Researcher: The target is alkaline shock protein 23: MPAIINSEKGAVVIENNVIATIAGMAAMKSYGIVGMASKSATDGLLELLKFENISKGIKVLTEDDKLMIEIHVVLEYGVRISTVGENIIDNVKFYIKDLTGIEPYNVEVIVEGVRIK

The starting design is a 72-residue minibinder: SLPGESPGERRYRAELAMEMLELILMIVEVGSNASQRAIIRRILNLMRAFHDSPDVHAKISEIFDKLDEMDN

Backbone model:
């Protein structure tokens, strides 16, 4: 279900793939770009920047006018998971609100695993 | 600009928008298909609607020009 902004004149509909892409880019700013660049040359960065990878692991759900976002990540070994997770949540909430005007009802970071270098 | 937004808040939001636009430009330069570019165009239109900074608008126009080149 798409996200909907209601107004006096009607409704603005925002597709879930747009929201997922915004959320993915916000998460990349929090963790992915810096972490991936430090592990390899530009090849790792170029793979991360491929469009199909940006929204990977992002689940968007809208129920009863409530926007809910799940962000599934694999983190690098040794990072402070709680700090990185909180930064991701804050950035995603900020950019979704800033770009769409919608305050997400819930944003969750789900750590699927830890990558060892 | 947003209702009730201070000048400091407006500048801060514009700075963060510029950072997002730099990331978007990198994504476009890596390569994309037409469906992916359509999503990017929707995001750029949203950003244009919520920001009135000339720098933000100029960067958005730069990215639109690049998308147009790729679609042609």
């Amino acid at each position: 279900m798409p996200a909907i902004i209601n107004s006096e004149k009607g409704a603005v509909v925002i597709e879930n793939n747009v929201i997922a892409t915004i959320a993915g880019m916000a998460a990349m700013k929090s963790y992915g770009i810096v972490g991936m660049a430090s592990k390899s040359a530009t090849d790792g960065l170029l793979e991360l920047l491929k469009f199909e990878n940006i929204s990977k692991g992002i689940k968007v759900l809208t129920e009863d006018d409530k926007l809910m976002i799940e962000i599934h990540v694999v983190l690098e070994y040794g990072v402070r998971i709680s700090t990185v997770g909180e930064n991701i949540i804050d950035n995603v909430k900020f950019y979704i609100k800033d770009l769409t005007g919608i305050e997400p009802y819930n944003v969750e970071v789900i750590v699927e695993g830890v990558r060892i270098k | 600009s947003l209702p009730g937004e201070s000048p400091g808040e407006r500048r801060y939001r514009a700075e963060l928008a510029m950072e997002m636009l730099e990331l978007i430009l990198m994504i476009v330069e890596v390569g994309s298909n037409a469906s992916q570019r359509a999503i990017i165009r929707r995001i750029l239109n949203l950003m244009r609607a919520f920001h009135d900074s000339p720098d933000v608008h100029a960067k958005i126009s730069e990215i639109f020009d690049k998308l147009d080149e790729m679609d042609n």

How does it sit on the target?

Modeller: All the structures and outcomes here are computed predictions, with no binding measurements behind them. Two binder helices lie against the target. On the first, Met20, Leu23, Ile24 and Ile27 gather around target Met25, while Arg13 and Glu19 form salt bridges with target Asp98 and Lys29. The second runs from target Phe51, past Val18 and Ile22, to Leu99.

Researcher: What do Leu46Phe and Phe50Asp do in the second helix?

Modeller: Predicted affinity falls sharply, and the candidate cannot be placed reliably. Binder Leu46 only grazes the target, whereas Phe50 rests on target Leu99, Thr100 and Gly101. Aspartate may be repelled by nearby target Asp98, or the larger residue 46 may crowd the interface.

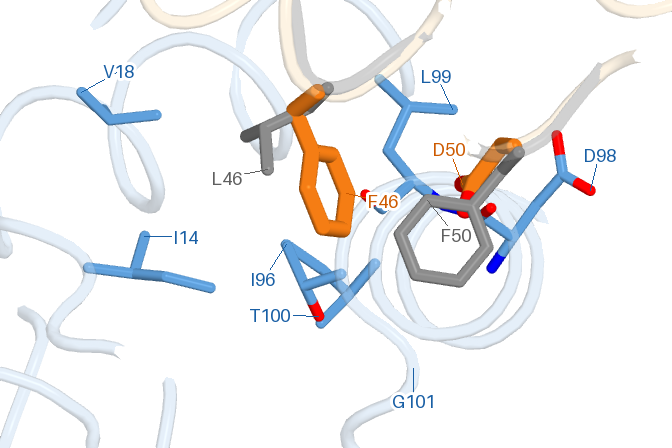
Leu46Phe and Phe50Asp overlaid on the earlier pose near target Val18, Leu99 and Thr100, with old side chains gray, new ones orange and target residues blue. Here and below, any dashes link polar atoms that lie close in one sampled model; a bond that most other predictions lack is treated as absent in the text.

Researcher: And Met47Gln alone?

Modeller: This candidate is predicted to bind far worse, with no dependable pose. Binder Met47 lies against target Leu99. Glutamine is similar in size but polar, which suggests that this spot needs a hydrophobic side chain.

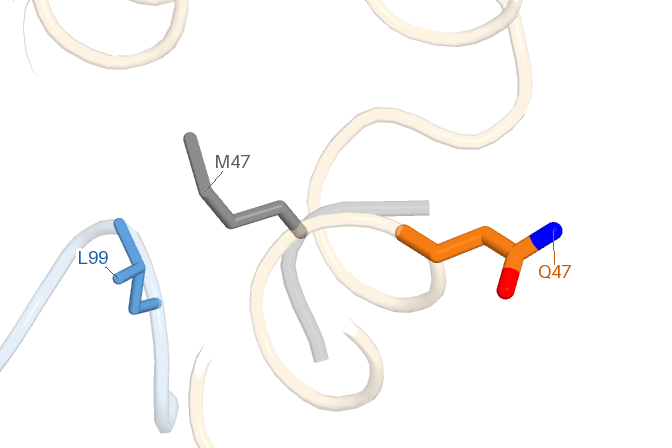
Met47Gln overlaid on the earlier pose beside target Leu99.

Researcher: What about Gln36Thr, early in that helix?

Modeller: Predicted affinity is lower. Binder Gln36 leans on target Phe51, while the shorter, branched threonine only brushes target Ile54. Binder Ile39 and Ile40 also lose that phenylalanine, so looser packing around its ring is the likely cost.

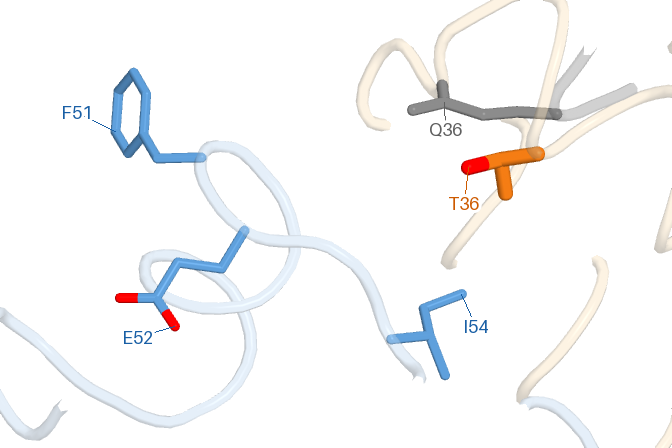
Gln36Thr with target Phe51, Glu52 and Ile54.

Researcher: How does Leu16Lys fare in the first helix?

Modeller: Predicted affinity rises, and this becomes the working design. Both side chains lie against target Phe94 and Tyr95, with a backbone hydrogen bond to the latter, so the contacts do not explain the gain. Lysine may suit a partly exposed site, laying its carbon chain on the rings with its charge in water.

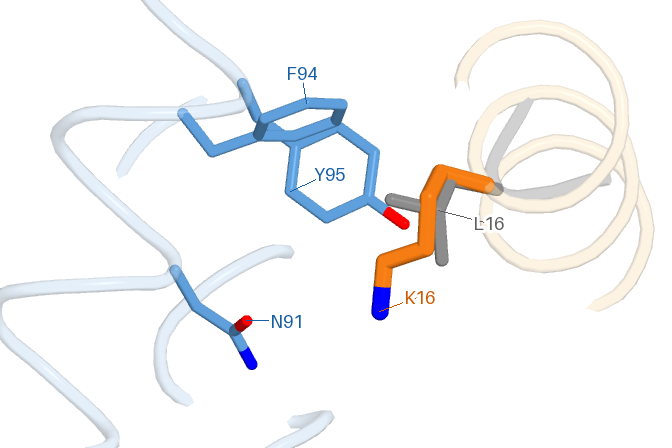
Leu16Lys with target Asn91, Phe94 and Tyr95.

Researcher: With Lys16 in place, what does Tyr12Phe do?

Modeller: Predicted affinity is about the same, and the mutation is not kept. Either ring on the first helix meets target Phe94, so the tyrosine hydroxyl seems to add little.

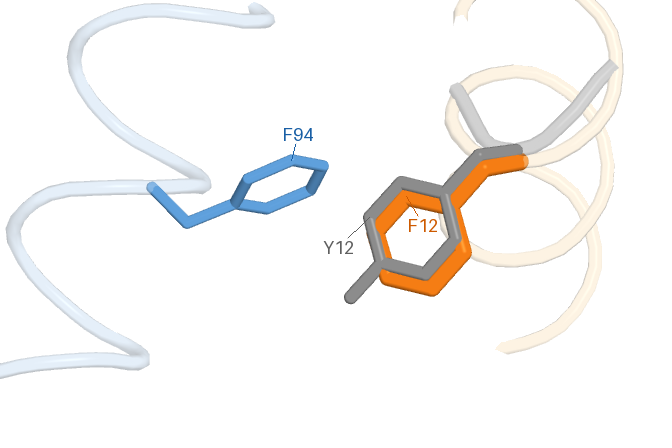
Tyr12Phe beside target Phe94.

Researcher: And Ile39Asn?

Modeller: It is expected to be a weaker binder. Ile39, on the binder's second helix, nestles among target Asn17, Val18, Thr21 and Phe51. Asparagine trades that for a hydrogen bond to target Asn17. Binder Gln36 and Ile40 lose target Phe51 too, although the former gains target Ile54. The polar bond apparently cannot repay the lost packing.

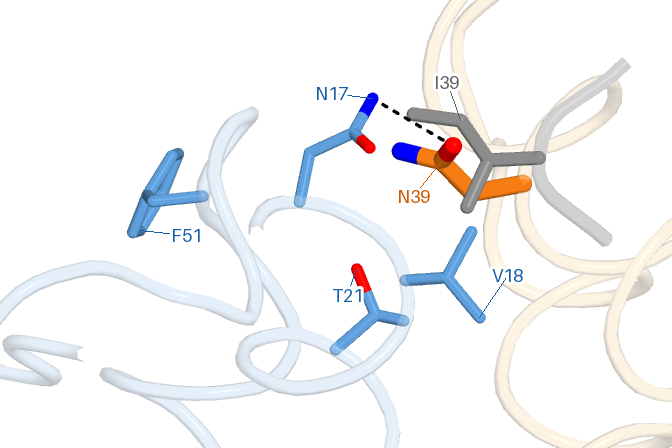
Ile39Asn with target Asn17, Val18, Thr21 and Phe51.

Researcher: What happens with Lys16Trp and Met20Trp together?

Modeller: Predicted affinity is far lower, and no trustworthy pose emerges. In the working design, Lys16 lies on target Phe94 and Tyr95, and Met20 fits among target Met25, Ala26 and Tyr95. Two bulky rings a helical turn apart may overfill that space.

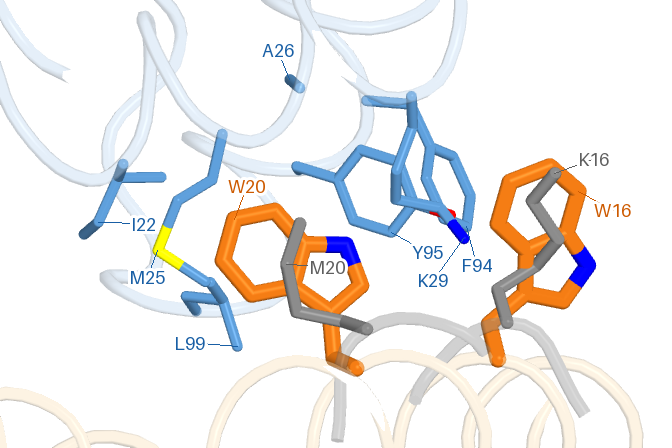
Lys16Trp and Met20Trp with target Met25, Ala26, Phe94 and Tyr95.

Researcher: How about Glu19Arg with Leu23Arg?

Modeller: That pair is predicted to bind much worse, leaving its placement uncertain. Binder Glu19 normally pairs with target Lys29, and binder Leu23 touches target Met25, Met28 and Lys29. The arginines would remove the salt bridge and bring positive charge to a lysine and a greasy patch, and either could hurt.

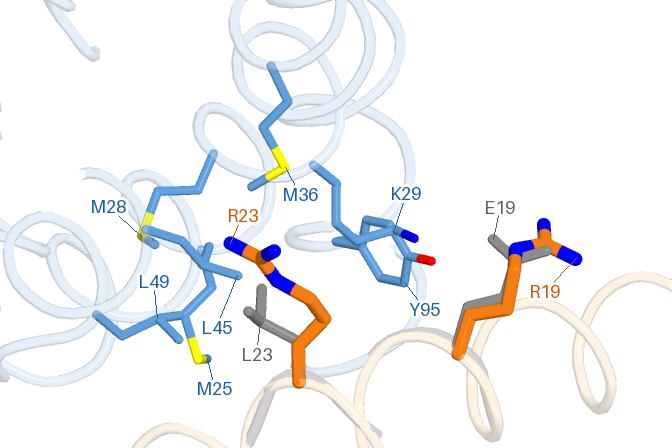
Glu19Arg and Leu23Arg overlaid on the earlier pose near target Met25, Met28 and Lys29.

Researcher: And Lys16Met with Gln36Arg, one on each helix?

Modeller: Predicted affinity falls steeply. The binder shifts, and neither new residue holds a stable contact, where the old ones reach target Phe94, Tyr95 and Phe51. Binder Val30 also leaves target Leu49 and Lys50. Which mutation drives the shift is unclear.

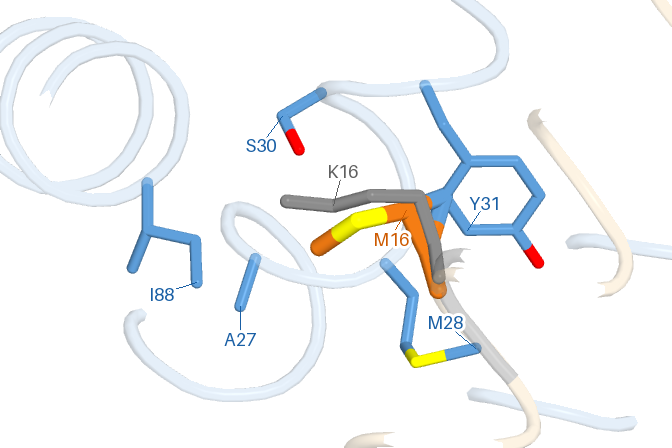
Lys16Met, with the old binder overlaid on the new pose, near target Met28, Tyr31 and Ile88.

Researcher: What about Lys16Trp paired with Val30Ile?

Modeller: The candidate is expected to be a much weaker binder. Tryptophan keeps the lysine's contacts and adds target Asn91. Isoleucine, at the end of the first helix, keeps target Leu49 but loses Lys50, and binder Phe50 loses target Gly101. These modest changes do not readily explain so large a drop.

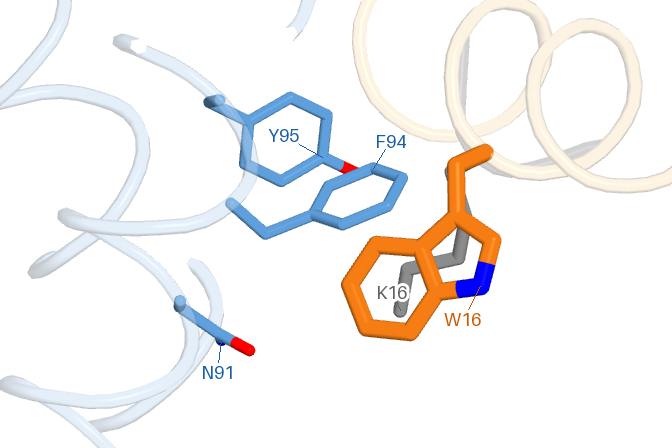
Lys16Trp with target Asn91, Phe94 and Tyr95.

Researcher: What do Arg13Asn and Met20Ser give?

Modeller: Much lower predicted affinity, without a convincing pose. Asparagine cannot reproduce the arginine's salt bridge to target Asp98, and small, polar serine probably leaves a gap between target Met25 and Tyr95. Their effects cannot be separated here.

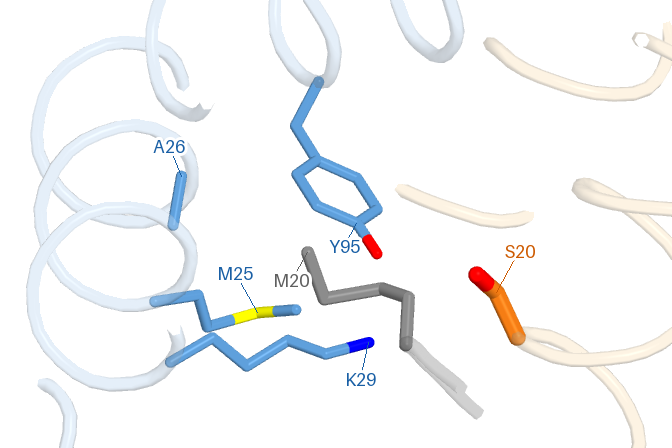
Met20Ser with target Met25, Ala26, Lys29 and Tyr95.

Researcher: And Ser32Val with Phe50Arg?

Modeller: This candidate is predicted to bind better, and both mutations join Lys16 in the working design. In the binder's loop, Ser32 has no lasting contact, whereas valine reaches target Phe51. Binder Arg50 gives up target Gly101, keeps Leu99 and Thr100, and now lies against Asp98, hydrogen bonding to its backbone. Binder Arg42 also gains a hydrogen bond to the backbone of target Val13. The added hydrophobic cover, the new polar contacts or both could be responsible.

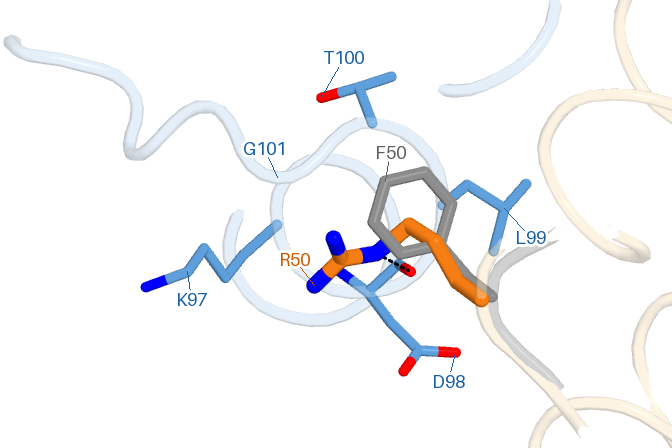
Phe50Arg with target Asp98, Leu99, Thr100 and Gly101.

Researcher: How do Met20Glu and Met47Leu compare with that design?

Modeller: Predicted affinity falls a long way, and the pose is unreliable. Glutamate would put a charge where binder Met20 meets target Met25, Ala26 and Tyr95, which is probably costly. Branched leucine might also fit target Leu99 less well than methionine does.

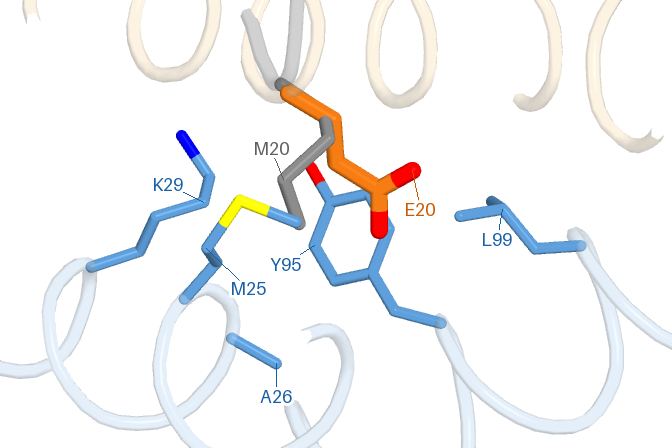
Met20Glu overlaid on the earlier pose near target Met25, Ala26 and Tyr95.

Researcher: What about Lys16Arg and Ile43Met?

Modeller: Predicted affinity barely moves, so the working design stands. Arginine retains the lysine's contacts and adds hydrogen bonds to target Asn91 and Tyr95. Methionine keeps target Thr21, Ile22 and Met25 and reaches Leu99, while binder Arg50 loses its packing against target Asp98. Extra contacts need not bring a net gain.

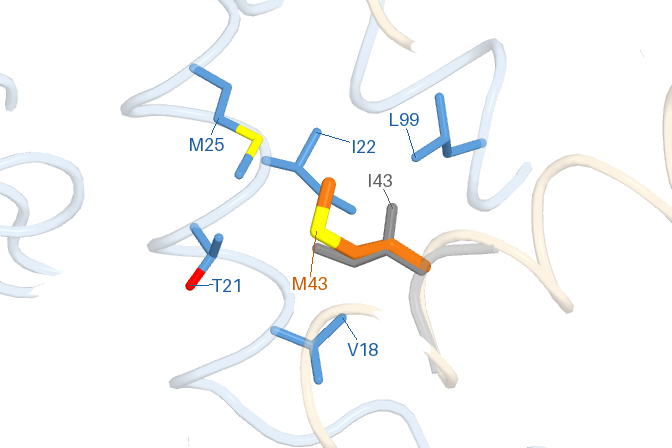
Ile43Met with target Thr21, Ile22, Met25 and Leu99.

Researcher: And Lys16Pro with Ile27Pro?

Modeller: The prediction is a far weaker binder. Binder Pro16 preserves the lysine's contacts, but Pro27 exchanges target Met25 and Leu49 for Phe51, keeping Ile54. Binder Tyr12 loses target Phe94, and binder Arg13 loses its salt bridge. Proline lacks the backbone hydrogen that helices rely on, so the first helix plausibly distorts.

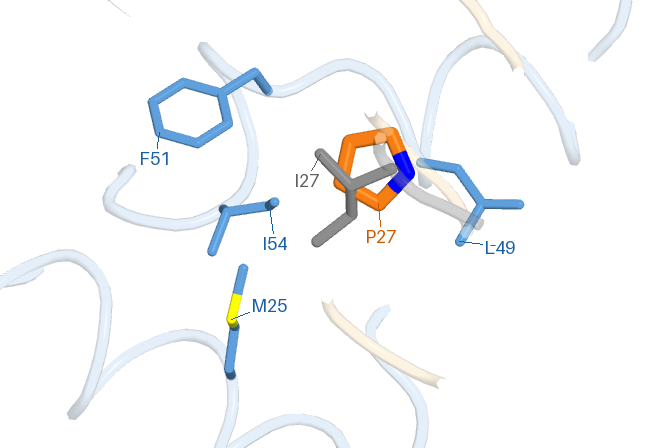
Ile27Pro with target Met25, Leu49, Phe51 and Ile54.

Researcher: What comes of Met20Phe and Gln36Asp?

Modeller: Predicted affinity is essentially unchanged, and neither is carried forward. Phenylalanine keeps target Met25 and Tyr95 and swaps Ala26 for Ile22 and Leu99. Aspartate, like glutamine, rests on target Phe51. Binder Ile39 and Ile43 lose target Asn17 and Met25, respectively, so gains and losses may cancel.

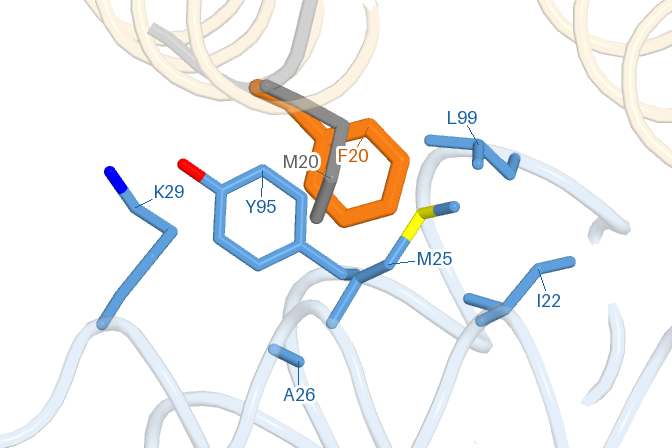
Met20Phe with target Ile22, Met25, Tyr95 and Leu99.

Researcher: Which design is best overall?

Modeller: The one carrying Leu16Lys, Ser32Val and Phe50Arg, which has a confidently modelled interface and is predicted to bind far better than the start: SLPGESPGERRYRAEKAMEMLELILMIVEVGVNASQRAIIRRILNLMRARHDSPDVHAKISEIFDKLDEMDN

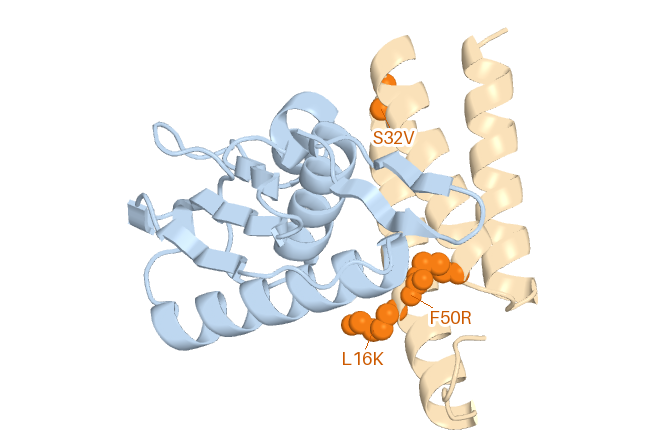
The whole final complex, with the target pale blue, the binder pale orange and side chains that differ from the start as orange spheres.

Researcher: So what does this target want from a binder?

Modeller: The predictions favor a hydrophobic core, with binder positions 20, 23, 24, 27 and 43 around target Met25, isoleucine at 39 against target Val18 and Phe51, and methionine at 47 on target Leu99. Single mutations support those last two positions most directly. They also favor keeping target Phe51 covered, as binder Val32, Gln36 and Ile40 do.

Around that core, they favor lysine over leucine at binder position 16, beside the target's aromatic rings. The best design also sets Arg13 and Arg50 by target Asp98, and Glu19 opposite target Lys29, though the evidence for these comes from paired mutations.

The clearest things to avoid in the binder are polar replacements at 39 or 47 and threonine at 36. Paired mutations also warn, less specifically, against prolines in the first helix, tryptophan at 16 or 20, serine or glutamate at 20, arginines at 19 and 23, and aspartate at 50.